Review of nanobody variants against the LexA repressor

The nanobody covered a surface of the bacterial LexA repressor built from strands and neighbouring loops, where hydrophobic side chains lay beside charged residues and exposed backbone. All structures and effects on binding described here came from computation, and none was measured in an experiment.

Target sequence: MKTKEKILTVIQDFVDDYGYPPSIREIAKKVGLKSTKGIKVHLDNLAKQGLIHKVSGQARSIRIKPKSLPIVGRVAAGLPELAFEEIEGYFNPSQWRGCFLLKVNGDSMIGAHIYAGDLVVVKPGTEVFNNDIVVAHAEGETTVKRLKKLGNAFVLKPENTAYPVVRGKFDIIGKVIGVIRKI

Starting nanobody: AVQLQASGGGFVQPGGSLRLSCAASGFTFSTYAMGWFRQAPGKEREFVSAISQYLYNTYYADSVKGRFTISRDNSKNTVYLQMNSLRAEDTATYYCAAGGWTRWLEGGNAQYWGQGTQVTVSS

Co-folded model of the target and the binder:
């Protein structure tokens, strides 16, 4: 592996592990170099290539593009090479910072295409509105339901006609903003 | 910057009353559950009370039920603790806290903590 590629890998791994970029000395240590001068040359080359961004005059000044999955509209036949102009956007799990996953254990939400075994992405500390899917705590249990306004009060509506509307006291823990299903 | 500024502590005789306030800034107050904790010298910090966002359900430690009342005013970004029938064992530093769910607050899992205000109950 070339020294420049080692350096990029070290930066990516450090950011993934710690959430902030490494210093030049930390890079040198990880790649087995005694001097930071060679590291600076490689960082300048990586910056010229657009693989990193440097902010002059600051410690831990290297910015790296977070690991992300490209969102594409088409996958062409032949080589599945992706260019920037073919990418419609990116998905990065770090966009769900402050969220948690809840495993769905029942079938009360099948009318909303949320099935047992699914993971729902739950965002606490955000506004909730009528018709949002929420995670709530009611009658000693955590549940996924649709929040419905009934007159001046809210109820928890299952998306399955086999289950009753929950009308009693409940706390809303957070808003469901995504679903992850392993096939 | 997030700030939770607790106030209203002081010296009071047993049977007396105090009202604590906690003013919040730097986050969207209306979407967070709010709580009160206390810590006496040499003891672990313990849960006192919490109030949920959205529906404003209230929760109390058994030791304070019927004597303390938590409330919130989202227009002022402030949570309150009305403390009545105070006892010597209520002597502690009182802290306000914010989190995503009252049950997490009960477990000491708060996202934001305030500085304390001293409450001393002594004859």
């Amino acid at each position: 592996m070339k020294t420049k590629e080692k350096i990029l890998t070290v930066i990516q791994d450090f950011v993934d592990d710690y959430g902030y970029p490494p210093s030049i000395r930390e890079i040198a240590k990880k790649v087995g170099l005694k001097s930071t001068k060679g590291i600076k040359v490689h960082l300048d080359n990586l910056a010229k290539q657009g693989l990193i961004h440097k902010v002059s005059g600051q410690a831990r000044s290297i910015r790296i593009k977070p690991k992300s999955l490209p969102i594409v509209g088409r996958v062409a036949a032949g080589l599945p090479e992706l260019a920037f102009e073919e990418i419609e956007g990116y998905f990065n799990p770090s966009q769900w910072r402050g969220c948690f996953l809840l495993k769905v254990n029942g079938d009360s939400m099948i009318g909303a295409h949320i099935y047992a075994g699914d993971l729902v992405v739950v965002k606490p500390g955000t506004e909730v509105f009528n018709n949002d899917i929420v995670v709530a705590h009611a009658e000693g249990e955590t549940t996924v339901k649709r929040l419905k306004k009934l007159g001046n009060a809210f109820v928890l509506k299952p998306e399955n006609t086999a289950y009753p509307v929950v009308r009693g006291k409940f706390d809303i823990i957070g808003k469901v903003i995504g679903v992850i299903r392993k096939i | 910057a997030v700030q939770l500024q607790a106030s209203g502590g002081g010296f009071v005789q047993p049977g007396g009353s105090l009202r604590l306030s906690c003013a919040a800034s730097g986050f969207t107050f209306s979407t967070y559950a709010m709580g009160w904790f206390r810590q006496a010298p040499g003891k672990e910090r313990e849960f006192v009370s919490a109030i949920s966002q959205y529906l404003y359900n209230t929760y109390y430690a058994d030791s304070v039920k019927g004597r303390f009342t938590i409330s919130r005013d989202n227009s002022k970004n402030t949570v309150y603790l009305q403390m009545n029938s105070l006892r010597a064992e209520d002597t502690a530093t009182y802290y306000c806290a914010a989190g995503g769910w009252t049950r997490w607050l009960e477990g000491g899992n708060a996202q934001y903590w305030g500085q304390g205000t001293q409450v001393t109950v002594s004859s």

Residues are numbered sequentially along each chain, with no antibody scheme applied. At the start, the binder's CDR1 lay against the target loop from Gly125 to Glu127, CDR2 covered Val128, Phe154 and Lys169 to Ile172, and CDR3 reached target Phe100, His137, Asp171 and Ile173. Each step was made from, and compared with, the best design so far, called the reference.

The first step changed glycine 100 to phenylalanine in CDR3 and gave a predicted gain. The glycine had only grazed target Pro124 and Gly125 nearby was not among its partners, while it also brushed Ile173. The new ring rested against Pro124 and Gly125, probably covering surface that glycine left open. This variant became the reference.

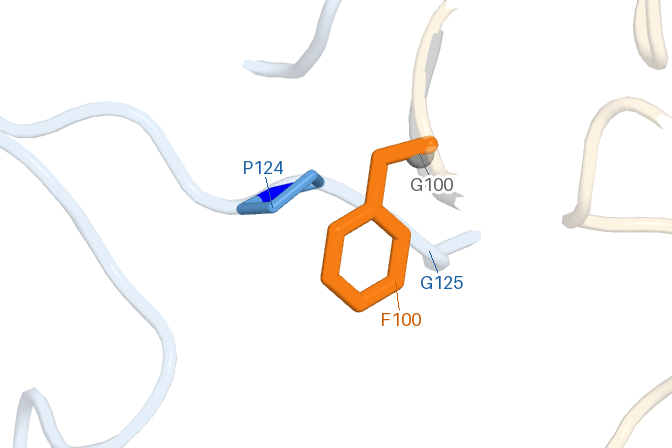
Glycine 100 to phenylalanine beside target Pro124 and Gly125, with the old side chain in gray, the new one in orange and target residues in blue. Only one of the repeated predictions is pictured each time, with dashes for its possible hydrogen bonds; only those that persist from model to model count as bonds in the text.

Changing glutamine 53 to phenylalanine in CDR2 ranked far lower. The glutamine had made only marginal contact with target Ile172, yet the variant could not be placed reliably on the target. So small a contact does not explain the loss, though the ring may have lacked room.

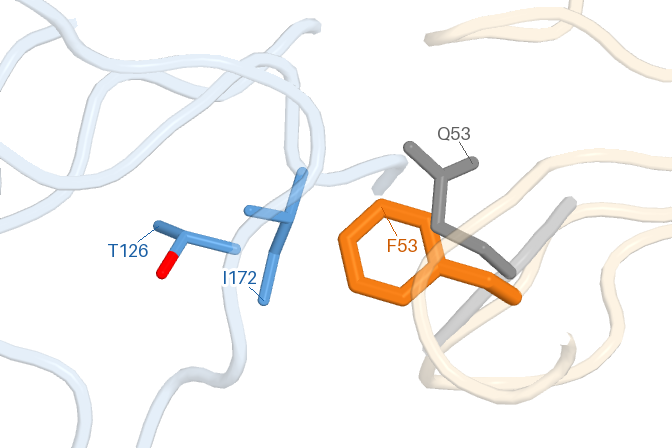
Glutamine 53 to phenylalanine, with target Thr126 and Ile172.

Tyrosine 59 to threonine, also in CDR2, left the ranking about the same. The tyrosine had lain against target Lys169 and Asp171 and hydrogen-bonded to the latter, while threonine made no consistent contact. Those interactions appeared dispensable in this design, but the reference kept its tyrosine.

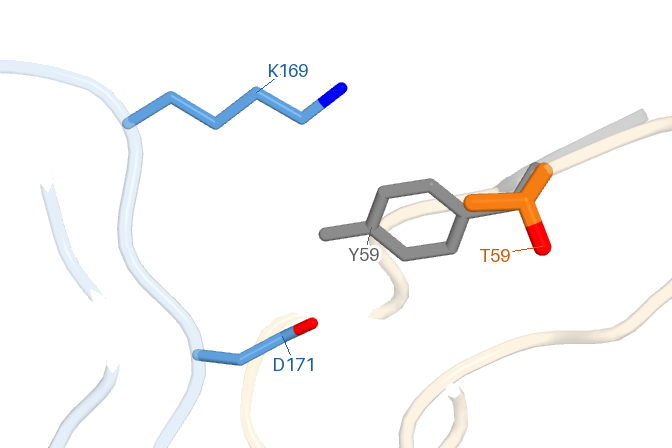
Tyrosine 59 to threonine, with target Lys169 and Asp171.

The substitution of asparagine 57 to valine in CDR2 brought a large predicted loss. The asparagine had touched target Lys169 and hydrogen-bonded to Asp171 and the backbone of Phe170. Valine's side chain cannot form such bonds, which may be why no dependable binding mode emerged.

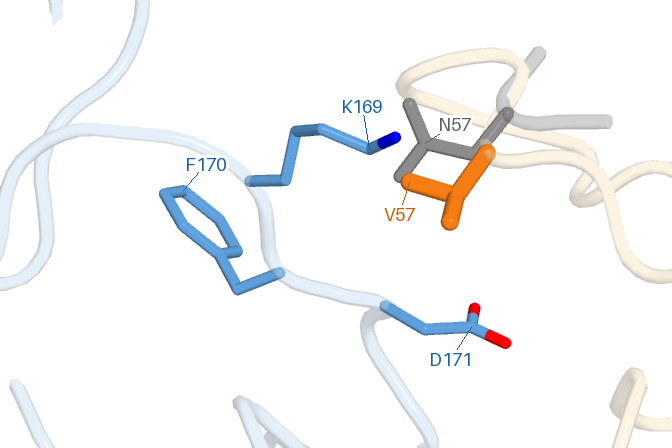
Asparagine 57 to valine, with target Lys169, Phe170 and Asp171.

Next came tyrosine 59 to lysine, which ranked far lower. The tyrosine had contacted target Lys169 and Asp171, but with lysine the binder's placement became uncertain. Since threonine had given up those contacts at no cost, the lysine itself was the likelier problem, perhaps through a positive charge close to target Lys169.

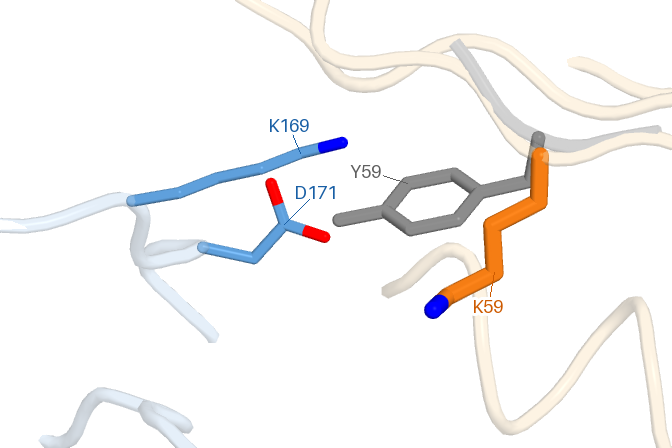
Tyrosine 59 to lysine, with the variant laid onto the reference pose beside target Lys169 and Asp171.

One step combined tyrosine 54 to arginine in CDR2 with phenylalanine 100 to aspartate in CDR3, and the result was a predicted loss. Binder Tyr54 had hydrogen-bonded to the target's Thr126 backbone and leaned on Val128 and Ile172, while binder Phe100 had covered Pro124 and Gly125. The nanobody now sat differently, with Arg54 brushing target Asp171 and Asp100 against target Lys169. Charges probably suited the original sites less well than rings, but neither substitution could be blamed alone.

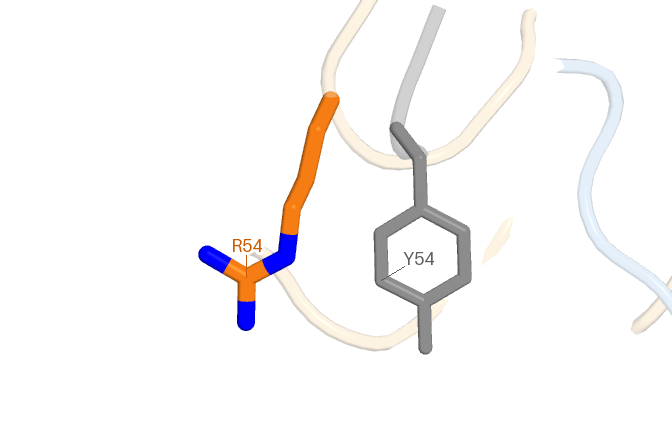
Tyrosine 54 to arginine, with the old binder laid onto the new pose and no target residue near enough to draw.

Asparagine 57 to glycine ranked far below the reference. It removed the side chain that had engaged target Lys169, Phe170 and Asp171, and the complex could not be modelled with confidence. Valine and glycine differ greatly in shape, so their shared result pointed to the missing amide.

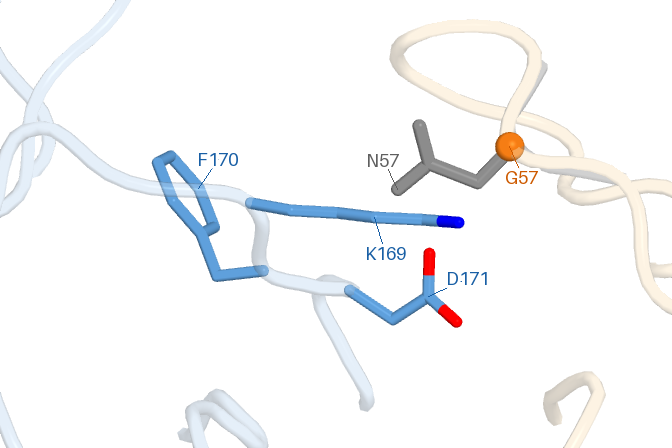
Asparagine 57 to glycine, with the variant laid onto the reference pose beside target Lys169, Phe170 and Asp171.

In CDR3, arginine 103 to glycine produced a predicted gain. The arginine had hydrogen-bonded to target His137 and the glycine had no lasting contact, so the contacts do not explain the result. Less bulk or more flexibility may have helped the loop settle. Gly103 joined binder Phe100 in the reference.

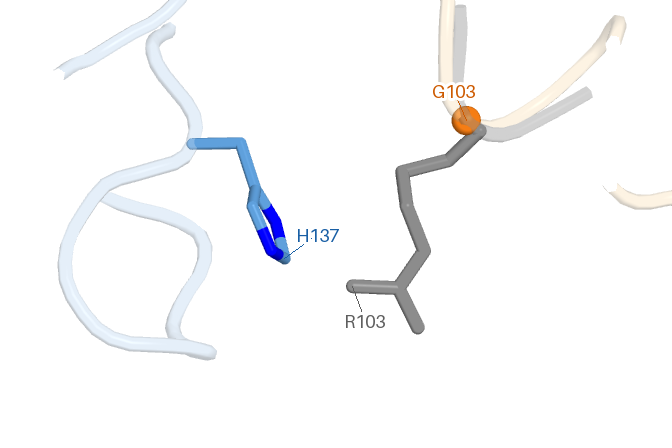
Arginine 103 to glycine, with target His137.

Changing threonine 31 to aspartate in CDR1 caused a large predicted loss. The threonine had hydrogen-bonded to the backbone of target Gly125 and fitted against Gly125, Thr126 and Glu127. The variant had no well-defined position on the target, plausibly because its new carboxylate was repelled by Glu127.

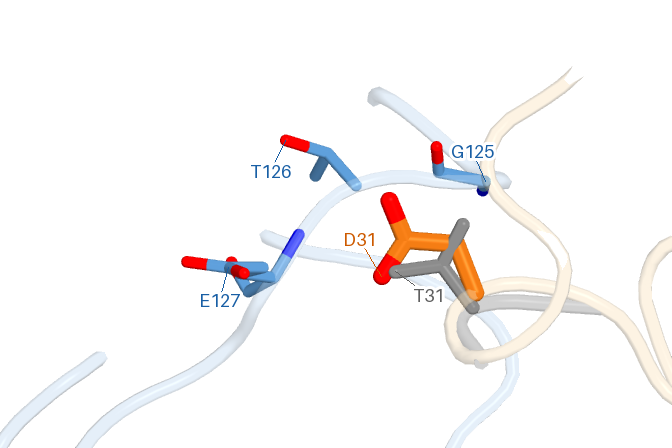
Threonine 31 to aspartate, with the variant laid onto the reference pose beside target Gly125, Thr126 and Glu127.

With threonine 31 to leucine, the ranking was essentially unchanged. Leucine gave up the hydrogen bond but still lay along target Gly125, Thr126 and Glu127, suggesting that nonpolar contact with this loop could suffice. The reference retained Thr31.

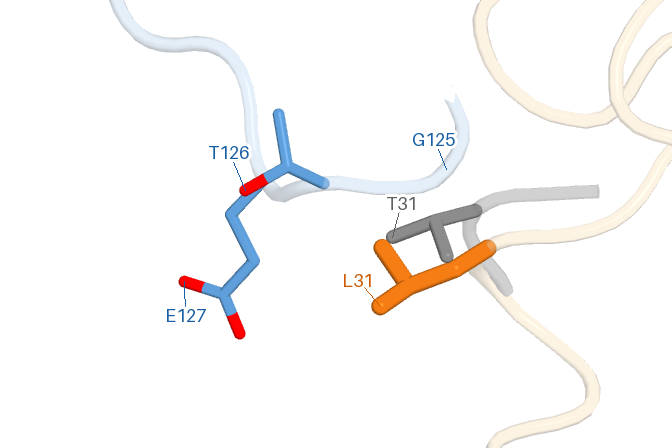
Threonine 31 to leucine, with target Gly125, Thr126 and Glu127.

Threonine 31 to glutamine ranked far lower. Glutamine touched target Gly125 and Thr126 but lost both the hydrogen bond and the contact with Glu127. Elsewhere, binder Tyr54 gained a bond to the Gly125 backbone and binder Trp104 met target Phe100, without offsetting the loss. Given the leucine result, a poorer fit along the loop seemed a likelier cause than the missing bond alone.

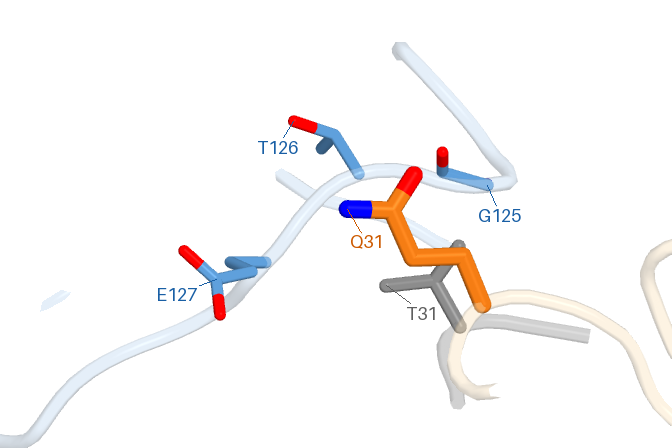
Threonine 31 to glutamine, with target Gly125, Thr126 and Glu127.

At the adjacent CDR1 position, tyrosine 32 to serine gave a predicted loss. The ring had rested on target Gly125, and serine, presumably too short to reach, kept no regular contact with the target.

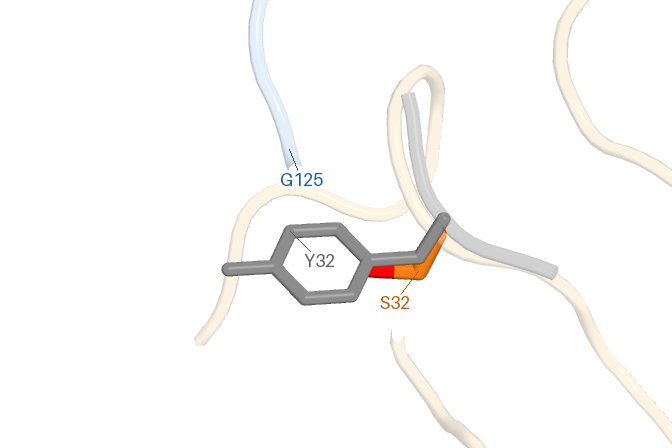
Tyrosine 32 to serine, with target Gly125.

Another step paired tyrosine 54 to phenylalanine in CDR2 with tryptophan 101 to tyrosine in CDR3, and it ranked higher. Without the hydroxyl, binder residue 54 lost its bond to the target's Thr126 backbone, but it kept Val128 and Ile172 and added Leu147, Phe154 and Phe170, a hydrophobic pocket well suited to a plain ring. Binder Tyr101 preserved the tryptophan's contacts with target His137 and Ile173, adding a hydrogen bond to His137 and contact with Asp171. Binder Gln53 also gained a bond to the target's Ile172 backbone, and binder Trp104 regained its starting contacts with target Phe100 and Ile173. The credit could not be divided between the substitutions, and both were carried forward.

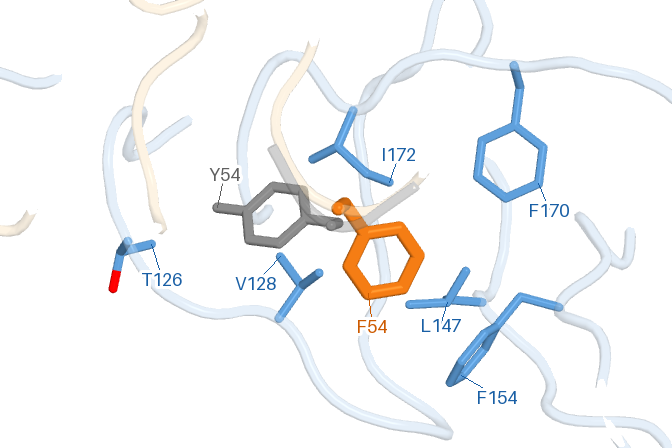
Tyrosine 54 to phenylalanine, with target Thr126, Val128, Leu147, Phe154, Phe170 and Ile172.

Leucine 55 to isoleucine in CDR2 ranked lower than this new reference. Both side chains touched target Phe170, and the differences lay elsewhere. Binder Gln53 lost its bond to target Ile172, Phe54 its contact with Phe170, and Tyr101 its contact with Asp171. A new bond from binder Ser30 to target Glu127 and added contact between binder Asn57 and target Asp171 did not compensate. Branching nearer the backbone may have nudged CDR2 out of position.

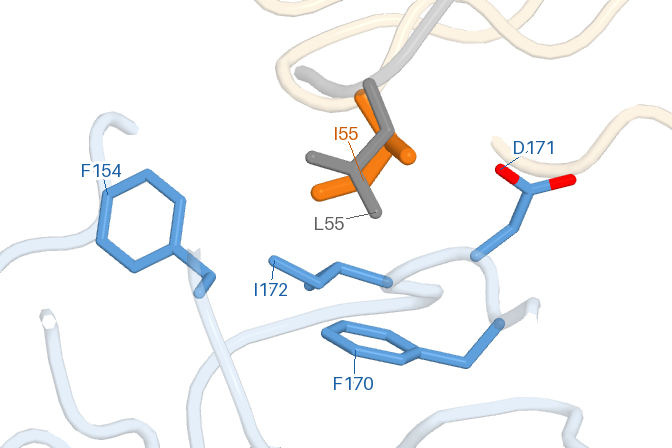
Leucine 55 to isoleucine, with target Phe154, Phe170, Asp171 and Ile172.

Phenylalanine 54 to tryptophan led to a large predicted loss. Tryptophan kept target Val128 and Ile172 but no longer reached Leu147, Phe154 or Phe170, and binder Gln53 lost its bond to the Ile172 backbone. The larger ring probably could not enter the pocket as fully as phenylalanine.

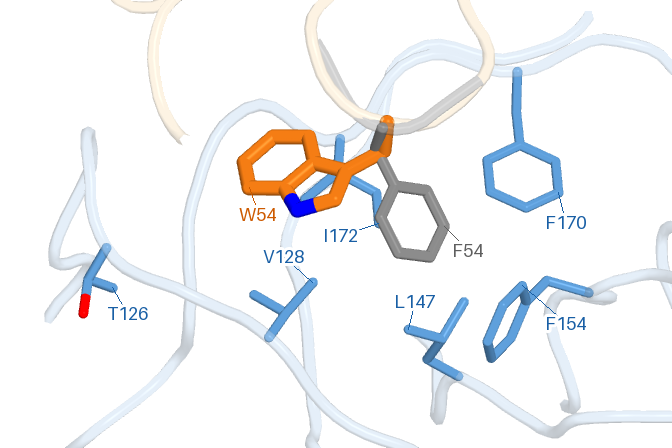
Phenylalanine 54 to tryptophan, with target Thr126, Val128, Leu147, Phe154, Phe170 and Ile172.

Asparagine 57 to glutamine, made together with tyrosine 59 to asparagine, ranked far lower. Both original residues had hydrogen-bonded to target Asp171, with Asn57 also engaging Lys169 and the Phe170 backbone. The variant yielded no trustworthy arrangement of the complex. A longer side chain at 57 may have misplaced the amide, although this step did not separate the two effects.

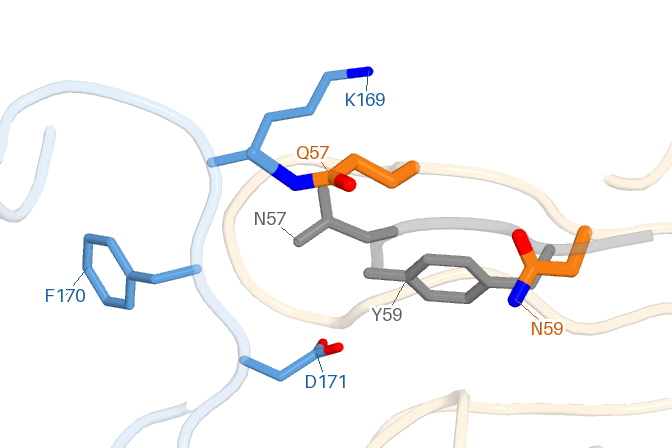
Asparagine 57 to glutamine and tyrosine 59 to asparagine, with target Lys169, Phe170 and Asp171.

For tyrosine 59 to histidine, the outcome was a large predicted loss. Histidine kept the hydrogen bond to target Asp171 but no longer lay closely against that residue, and the bond from binder Gln53 to target Ile172 disappeared. Because threonine had been tolerated in an earlier reference without steady contacts, the local changes explain this poorly.

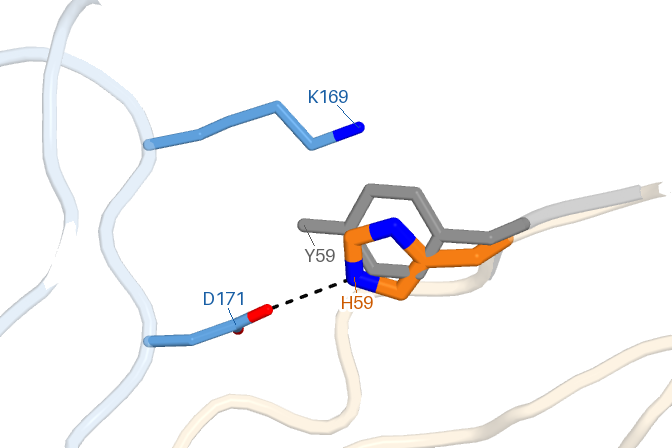
Tyrosine 59 to histidine, with target Lys169 and Asp171.

Serine 52 to histidine in CDR2 ranked far below the reference. The serine had sat against target Asp171 and hydrogen-bonded to it, whereas the variant could not be positioned with any certainty. An imidazole ring was probably too bulky for a spot where other binder side chains also converged.

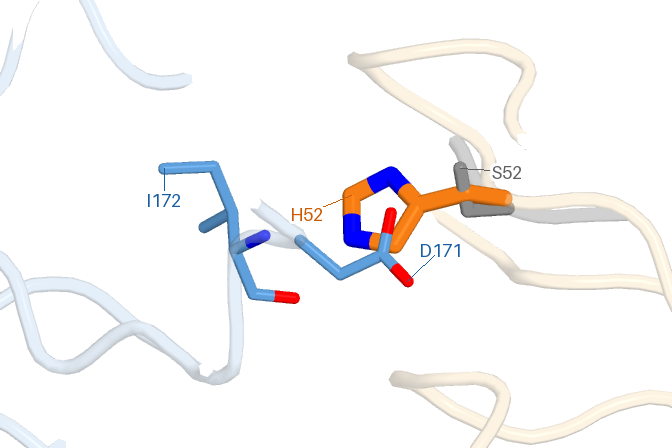
Serine 52 to histidine, with the variant laid onto the reference pose beside target Asp171 and Ile172.

The best design overall carried glycine 100 to phenylalanine, arginine 103 to glycine, tyrosine 54 to phenylalanine and tryptophan 101 to tyrosine. It ranked far higher than the start, and its interface was predicted with moderate confidence.

Final nanobody: AVQLQASGGGFVQPGGSLRLSCAASGFTFSTYAMGWFRQAPGKEREFVSAISQFLYNTYYADSVKGRFTISRDNSKNTVYLQMNSLRAEDTATYYCAAGFYTGWLEGGNAQYWGQGTQVTVSS

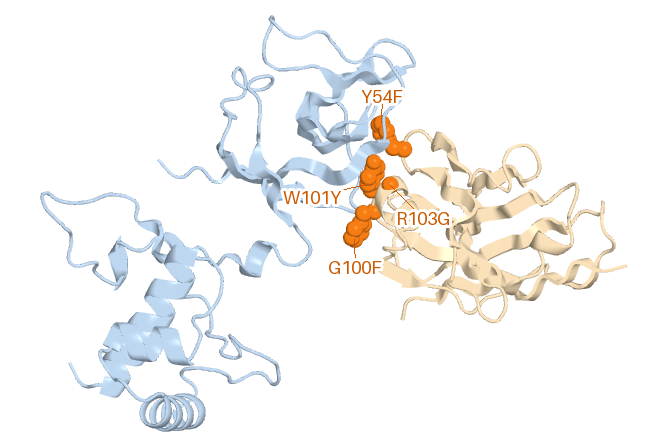
The whole final complex, with the target in pale blue, the binder in pale orange and side chains that differ from the start as orange spheres.

The predictions favored a binder that surrounded target Asp171 with neutral hydrogen-bonding side chains, here Ser52, Asn57, Tyr59 and Thr102, and bonded to the neighbouring target backbone through Gln53 and Asn57. Beside this polar network, they favored phenylalanine at binder position 54, in the pocket of target Val128, Leu147, Phe154, Phe170 and Ile172, with leucine at 55. The gain with Phe54 was seen only together with Tyr101, which lay against target His137 and Ile173. The target loop from Pro124 to Glu127 was best covered by aromatic rings at binder positions 32 and 100 and by threonine or leucine at 31. In CDR3, glycine was preferred to arginine at 103, while Trp104 covered target Phe100 and Ile173.

The predictions disfavored bulky rings at binder positions 52 and 53, tryptophan at 54, isoleucine at 55 and every replacement tried for Asn57. They also went against aspartate or glutamine at 31, serine at 32, and charges introduced together at 54 and 100. Position 59 tolerated threonine but not lysine or histidine. Keeping an individual hydrogen bond did not ensure a good ranking, and the favored designs combined the polar network around target Asp171 with closely fitting nonpolar contacts nearby.